# A minibinder at the strand edge of a CinA family protein

The binder covered a charged strand near the C terminus of a CinA family protein from Chloroflexota, along with neighbouring helices and loops. The strand was rich in arginine and glutamate, and its backbone was available for pairing.

Target sequence: MTSLEERIVAGYTARGLTLALAETDTGGLAGYRITNVPGSSKVFLGSVVAYSNRVKVAVLGVPDTLLRAHGAVSAECALAMAEAVRRLLGADVGVAATGIAGPTGGTAEKPVGTVFVAISRAGERRAERRTLSGDRLAVRAAFAEAMLRLAAGVLDG

Starting 65-residue minibinder: DSVIYVLLDKKTGKEKAFELSSDMTDEELEAQADRILKFYRENSKDPKFIERKKKEIEKIIKELR

Predicted structure:
């Protein structure tokens, strides 16, 4: 049984595709998983860990107006980060996640465990909202898993 | 839980968004799936690509349930 990250590296290599990530609460965990796979350098260009809003603006170029209107934990922000990291790194596919790992920071509308994951590629952008369960470490791992599932889904289409 | 597709309309250069949500009825989810697939068909001539997108959307709907 092959891992998500093994499938990504093998499949993207076969298709000549490259991947870039914009990480937040995952802290680099999604990129870490990909780089565990030998040969990942052919596929994976890198991650930007845009933990603060300042980094989202300054490094990724997410418009400050978007962050004021929708907040960082939003489909709009996730979509912008995925597109921004794809363009910044010159990748074929960009994937981003932004969410609330907890234990604090949740609201009634966006409780702890809320994540938006997004993918950007030519002609297509998609965001998913999920509410994930578990303690802080479990939620962070699940955010990274959701990012990798989105990246692997490219191979199904 | 929800999924938002943001697709580029090649004719207009504008993006159009479609939402699939766990709050939707089966009938609403099917209608949105049809709208998303119609959009893909208008922007692609590859029937294998369209079939893969149909399976992707079906998987998403199953997971929203």
């Amino acid at each position: 049984m092959t891992s998500l990250e093994e499938r990504i590296v093998a499949g993207y290599t076969a298709r000549g595709l490259t991947l870039a990530l914009a990480e937040t609460d995952t802290g680099g965990l999604a990129g870490y998983r990909i780089t565990n796979v030998p040969g990942s350098s052919k596929v994976f260009l890198g991650s930007v860990v845009a933990y603060s809003n300042r980094v989202k603006v300054a490094v990724l170029g997410v418009p400050d107006t978007l962050l004021r209107a929708h907040g960082a934990v939003s489909a709009e922000c996730a979509l912008a980060m995925a597109e921004a990291v794809r363009r910044l790194l010159g990748a074929d596919v960009g994937v981003a996640a932004t969410g609330i790992a907890g234990p604090t920071g949740g609201t009634a509308e966006k409780p702890v465990g809320t994540v938006f994951v997004a993918i950007s590629r030519a002609g297509e952008r998609r965001a998913e909202r999920r509410t994930l369960s578990g303690d802080r470490l479990a939620v962070r791992a699940a955010f990274a898993e959701a990012m990798l599932r989105l990246a692997a889904g490219v191979l199904d289409g | 839980d929800s999924v938002i597709y943001v697709l580029l309309d090649k004719k207009t250069g504008k993006e159009k968004a479609f939402e699939l949500s766990s709050d939707m009825t089966d009938e609403e989810l099917e209608a949105q799936a049809d709208r998303i697939l119609k959009f893909y068909r208008e922007n692609s001539k590859d029937p294998k690509f369209i079939e893969r997108k149909k399976k992707e959307i079906e998987k998403i709907i199953k997971e929203l349930r």

All structures and effects described here were computed, and none was measured.

The binder's first strand paired with the target's through backbone hydrogen bonds from S2, I4 and V6 to target R129, A127 and R125. Binder E15, K53 and E56 formed salt bridges with target R125, E124 and R126, respectively. Each mutant was made from, and compared with, the best design so far, called the baseline. Changes always refer to binder residues.

## 1. V6Q

The V6Q substitution was predicted to be about neutral for affinity. Valine, in the first strand, had rested against target L79 and R125. Glutamine kept the backbone pairing and the packing with R125 and added a hydrogen bond to it, but lost L79. Binder L8 also paired with target G123. Polar gains may have offset the hydrophobic loss, and the baseline stood.

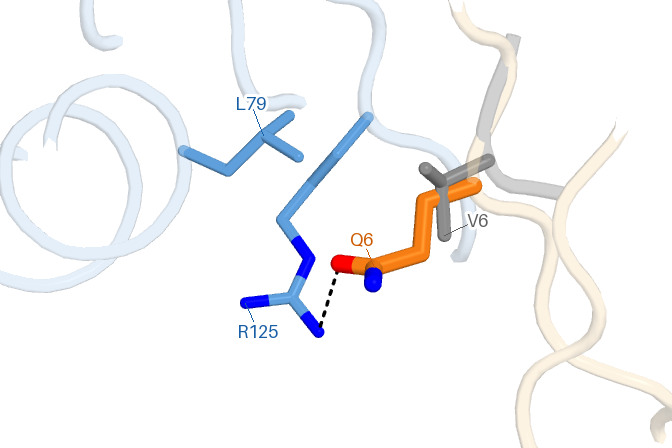
V6Q beside target L79 and R125, with the old side chain gray, the new one orange and target residues blue. Each close-up shows one of several predicted models, with close polar atoms joined by dashes; the text follows the consensus of the predictions, so the two can differ.

## 2. I4L, Y5L, L7Y, K53Y

Checked in silico, I4L, Y5L, L7Y and K53Y together looked like a downgrade. No reliable pose emerged. In the baseline, I4 had paired with target A127, Y5 had lain against target R126, and L7 and K53 had both met target E124. Three changes fell in the pairing strand, but none could be blamed individually. All were discarded.

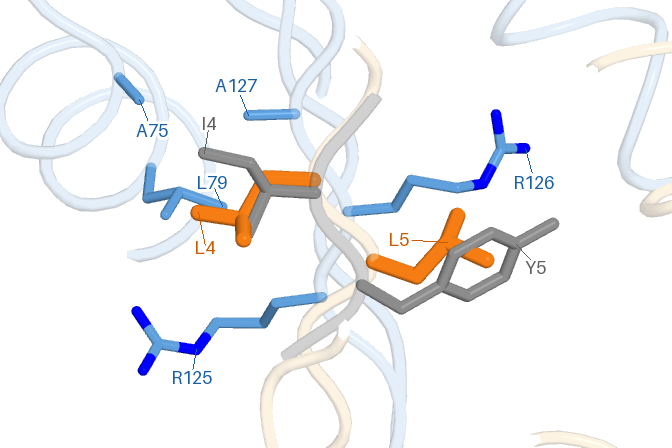
I4L and Y5L laid onto the earlier design's pose, near target A75, L79 and R125–A127.

## 3. E56N

Following E56N, predicted binding was enhanced. This second-helix position gave up its salt bridge with target R126, and the asparagine only grazed target D156 and G157. Binder K53 gained a hydrogen bond to the G157 backbone and L8 paired with target G123, while V6 lost target L79. Removing a negative charge near the target's acidic end may have been worth more than the salt bridge. This mutant became the baseline.

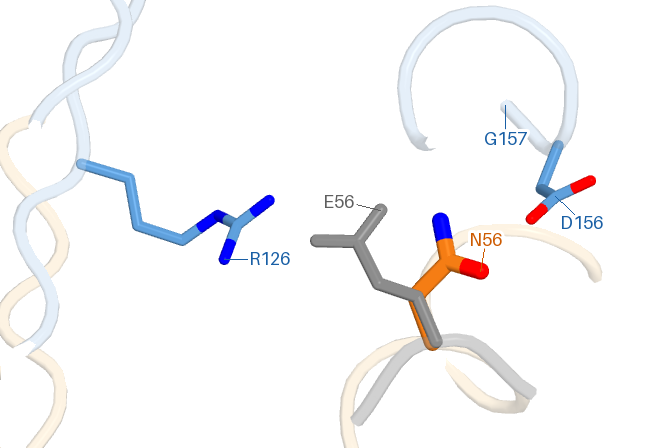
E56N with target R126, D156 and G157.

## 4. Y5R, V6Q, S21A, E63S

Given Y5R, V6Q, S21A and E63S, the binder was expected to bind far worse. It could not be placed with confidence. Y5R put a positive charge where an aromatic ring had met target R126, and E63S removed a salt bridge with target R130. S21 had made no lasting contact, and V6Q had been tolerated earlier. Repulsion at position 5 was a plausible but untested cause, and the baseline was retained.

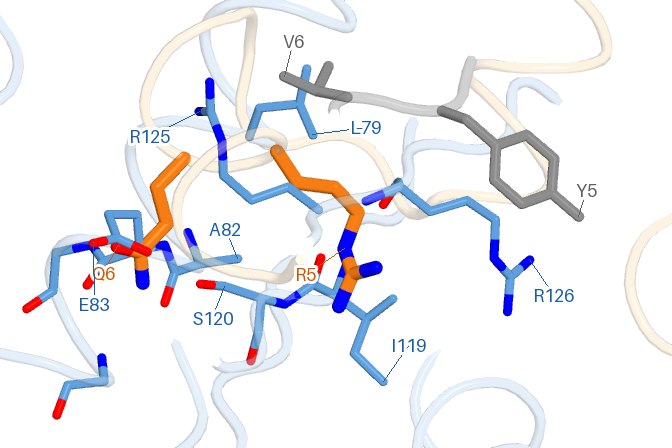
V6Q and Y5R laid onto the earlier design's pose, with target residues including L79, E83, R125 and R126.

## 5. I4S, Y5E, V6Y, K53N

In the mutant carrying I4S, Y5E, V6Y and K53N, the modelled association was far weaker than in the baseline. No dependable pose was found. Three consecutive strand-favouring residues, facing target A127, R126 and R125, had been replaced, as had the lysine bridging to target E124. Pairing may have suffered, although the changes could not be separated. None was kept.

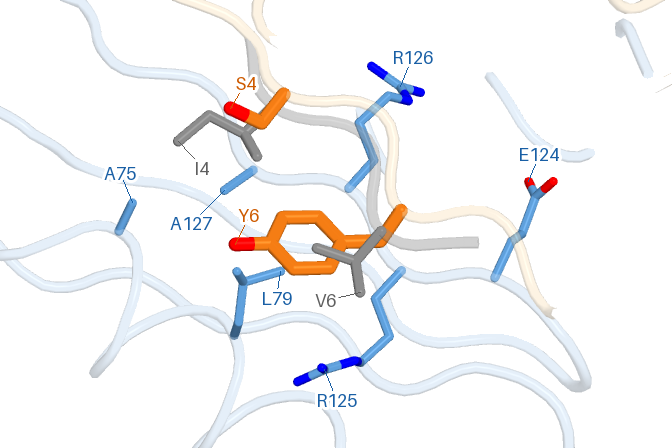
V6Y and I4S laid onto the earlier design's pose, near target A75, L79 and E124–A127.

## 6. A17Y, S44Y, F49L

With A17Y, S44Y and F49L, predicted binding improved over the baseline. None of the old residues had touched the target consistently. Y17, in the second strand, now brushed target R125, and L49, in the second helix, brushed target G157, while loop residue Y44 made no lasting contact. Binder V6 regained target L79. These modest contacts did not single out a cause, and all three changes were carried forward.

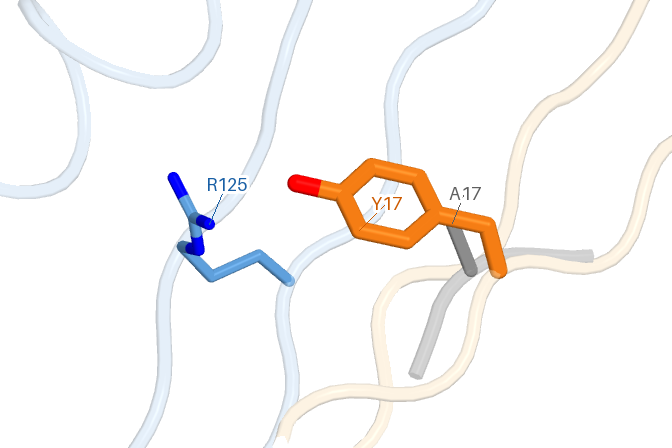
A17Y beside target R125.

## 7. S2R, V3Q, I4N, L49F

The S2R, V3Q, I4N and L49F substitutions reduced predicted affinity. Backbone pairing survived, and Q3 made hydrogen bonds to target R126 and E128, where valine had only packed. However, R2 lay against the like charge of target R129, position 4 became polar, and F49 lost the light touch on target G157. Repulsion or a poorer strand may have outweighed the new bonds. The baseline stayed.

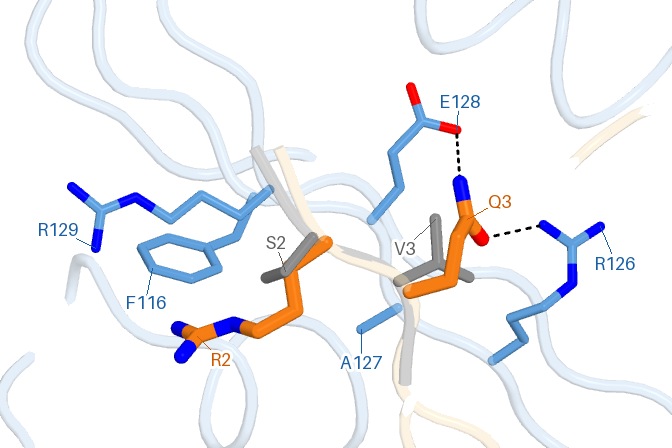
V3Q and S2R with target F116 and R126–R129.

## 8. K14E

Evaluated computationally, K14E made little difference. Neither residue at this second-strand position held a contact with the target, which probably explained why charge reversal was tolerated. Binder K53 newly packed against target G157, but the change was not adopted.

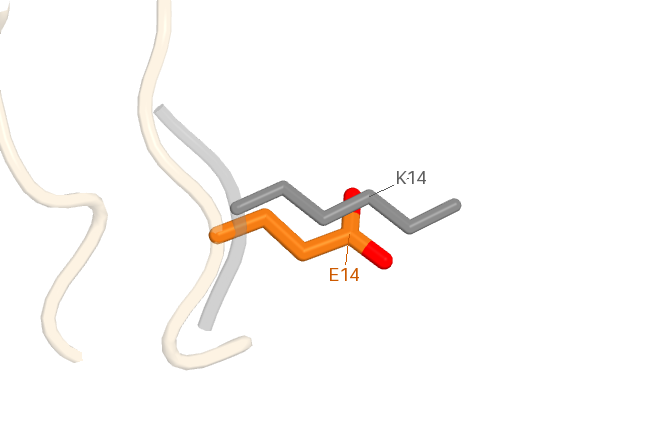
K14E, with no target residue close enough to be drawn.

## 9. D1N, Y5E, E15K, E63Q

After D1N, Y5E, E15K and E63Q, predicted binding was greatly reduced. The complex had no convincing pose. D1 had contacted target R130 and T131, Y5 target R126, and E15 target R125, whereas E63 had no stable partner in this baseline. Every mutant that replaced Y5 had now lost its pose, suggesting that the ring mattered, although it was never changed alone. The set was dropped.

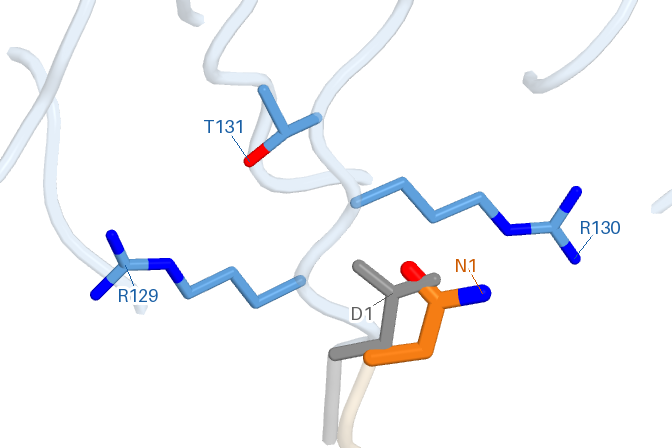
D1N with target R129, R130 and T131.

## 10. V6Q, E15K, E58K, I60Q

With V6Q, E15K, E58K and I60Q, the binder was predicted to bind better. Q6 preserved valine's contacts with target L79 and R125. E15K removed both a salt bridge to R125 and an unfavourable approach to target E83. In the second helix, position 58 remained out of contact, and Q60 only skimmed target R126, on which isoleucine had packed.

Binder I4 now settled against target A75 and A127, and Y17 against target E76, while V3, L7 and L8 lost contacts with target E128, E124 and G123. Closer seating against the target helix may have explained the gain, though no single change could claim it. All four entered the baseline.

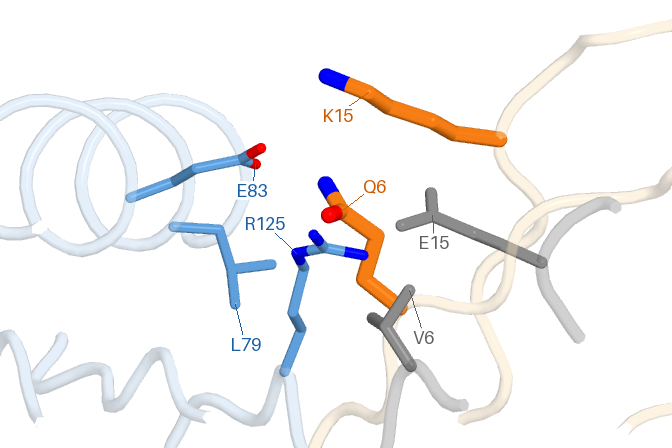
V6Q and E15K with target L79, E83 and R125.

## 11. N56D

In the N56D mutant, the computed association was weaker than in the baseline. Aspartate lost asparagine's slight contact with target G157, and binder Y40 lost its hydrogen bond to target G123. Both acids tried here fared worse than the amide, consistent with negative charge being unwelcome near target D156. Asparagine was retained.

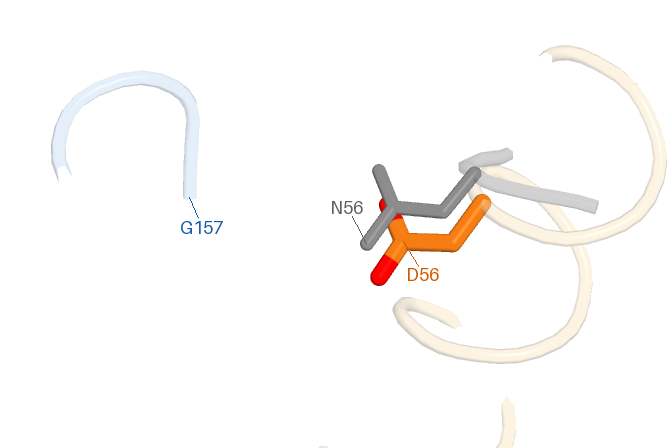
N56D beside target G157.

## 12. I4Q

With I4Q, predicted binding deteriorated sharply. Glutamine kept the backbone bond to target A127 but lost isoleucine's packing on A75 and A127. The pose shifted, taking binder Q6 off target L79 and Y17 off target E76 and L79. Contacts returned at binder V3, L7 and L8 without compensating. This isolated change suggested that a hydrophobic side chain here anchored the binder against the two alanines. Isoleucine stayed.

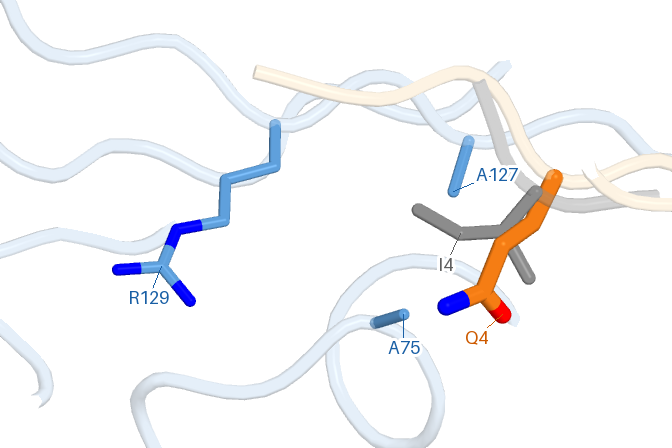
I4Q with target A75, A127 and R129.

## 13. Q6W, R52S, K53N

The Q6W, R52S and K53N substitutions greatly reduced predicted affinity. No trustworthy pose remained. Tryptophan may have been too bulky between target L79 and R125. The two helix changes also shortened side chains that had reached target G157, G123 and E124, so the cause was unresolved. The baseline was unchanged.

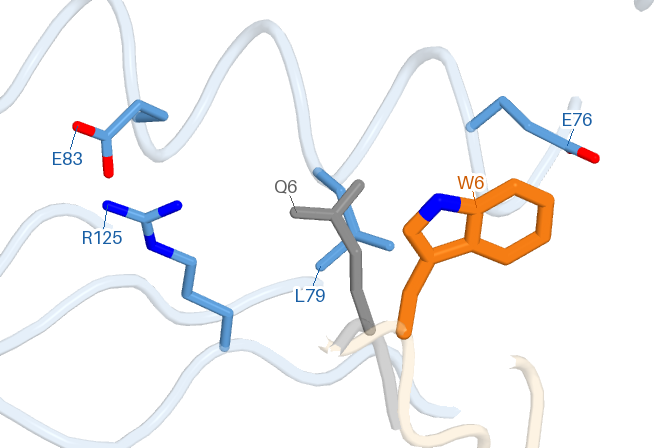
Q6W with target E76, L79, E83 and R125.

## 14. K53F

Tested in silico, K53F looked like an upgrade. Lysine had bonded to target G123 and E124 but had also sat near the like charge of target R121. Phenylalanine made no persistent contact. Binder R52 now packed on R121, despite their shared charge, and hydrogen-bonded to the backbone of target A122. The benefit may therefore have been indirect, through repositioning of this neighbour. K53F joined the baseline.

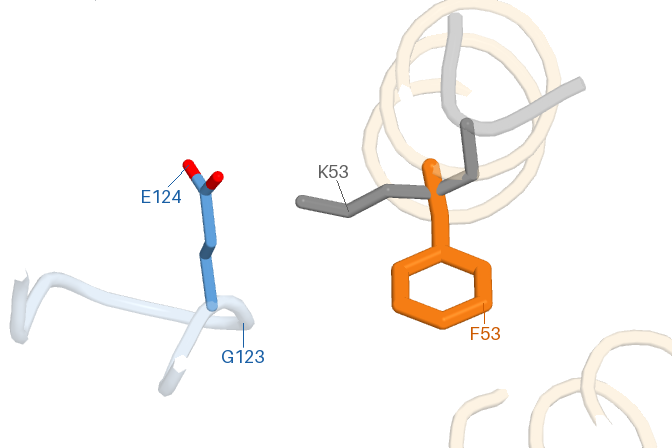
K53F with target G123 and E124.

## 15. V3I

Following V3I, modelled binding was enhanced. Both residues packed on target R126, and isoleucine offered one more carbon while remaining β-branched and suited to a strand. Binder N56 exchanged its contacts with R126 for a hydrogen bond to the backbone of target G157. Fuller cover of the arginine's aliphatic stem was a possible explanation. The change was kept.

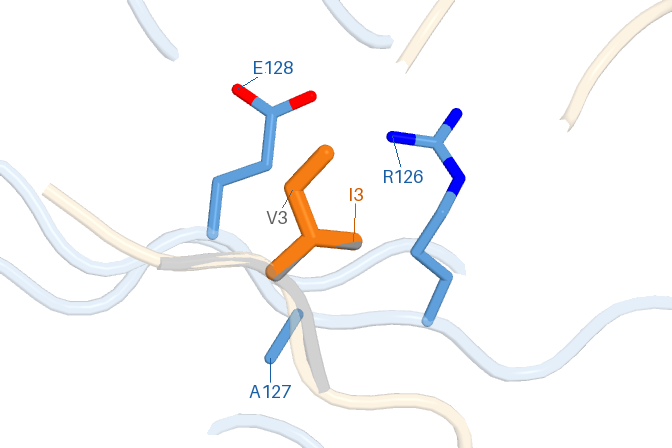
V3I with target R126, A127 and E128.

## 16. Q6I, L49Y, Q60E

Given Q6I, L49Y and Q60E, the binder was expected to bind much worse. It adopted a different pose, with residue 6 pairing with target A127 instead of R125 and packing on target A75, F116, A127 and E128. Y49 engaged target R121 through E124, where leucine had only grazed the loop, and position 60 left target R126 for a salt bridge with R130. These new contacts apparently did not repay the slip in strand register. The baseline stood.

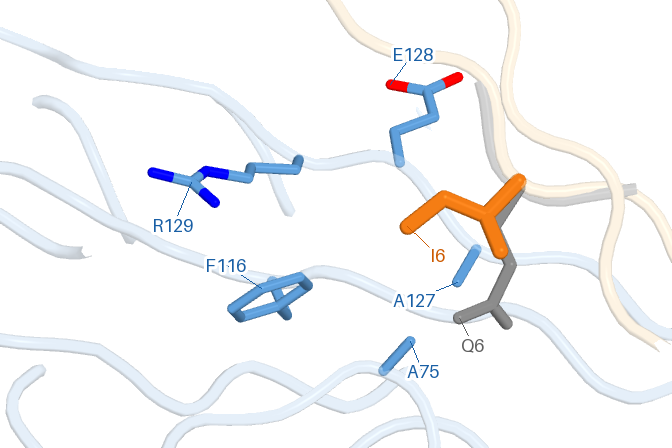
Q6I, with the old binder laid onto the new pose, near target A75, F116 and A127–R129.

## 17. S2T

In the S2T mutant, the predicted association was about as strong as in the baseline. Both residues paired with target R129 through the backbone, so the extra methyl group seemed to matter little. Serine remained.

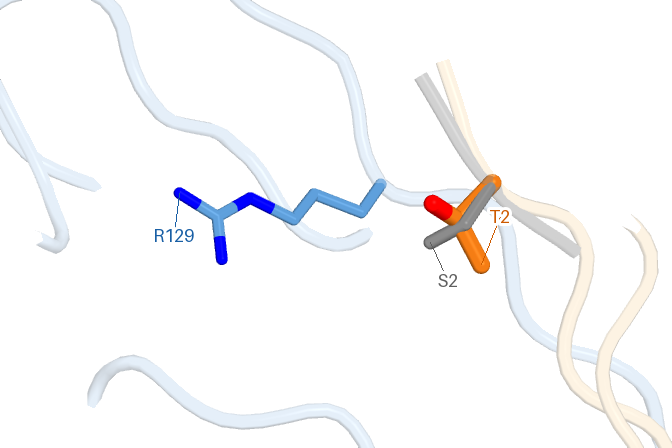
S2T beside target R129.

## The final design and the target's preferences

The best design was mutant 15, which carried V3I, V6Q, E15K, Y17 in place of A17, S44Y, F49L, K53F, E56N, E58K and I60Q. Its interface was confidently modelled, and it was predicted to bind far better than the starting design.

Final sequence: DSIIYQLLDKKTGKKKYFELSSDMTDEELEAQADRILKFYRENYKDPKLIERFKKNIKKQIKELR

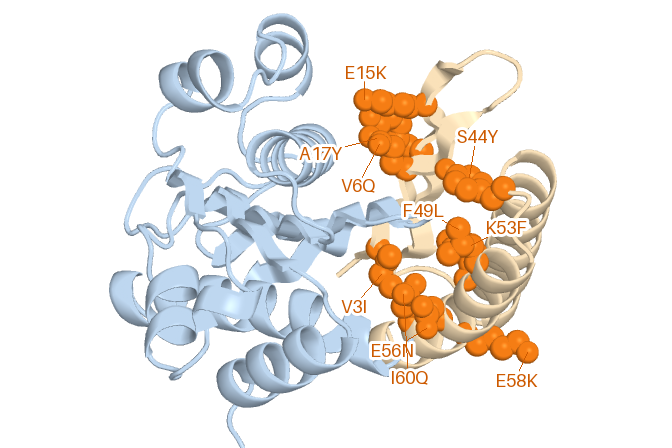
The whole final complex, with the target pale blue, the binder pale orange and side chains that differ from the start as orange spheres.

The predictions favoured a strand held in register, with binder positions 2, 4 and 6 paired to target R129, A127 and R125. Position 4 called for a hydrophobic side chain, isoleucine, against target A75 and A127. Position 2 accepted serine or threonine, and position 6 valine or glutamine. On the strand's other face, I3 and Y5 covered target R126, while Y17, from the second strand, rested on target E76 and L79. In the second helix, the predictions favoured neutral asparagine at 56 near the target's end, and phenylalanine over lysine at 53, with R52 reaching target R121 and A122.

The clearest things to avoid were a polar residue at 4 and an acid at 56. Replacing Y5, putting a large aromatic at 6 or placing arginine at 2 also looked unfavourable, though only in combined changes. Despite the target's many charges, none of the starting salt bridges survived: the predictions favoured backbone pairing and close packing.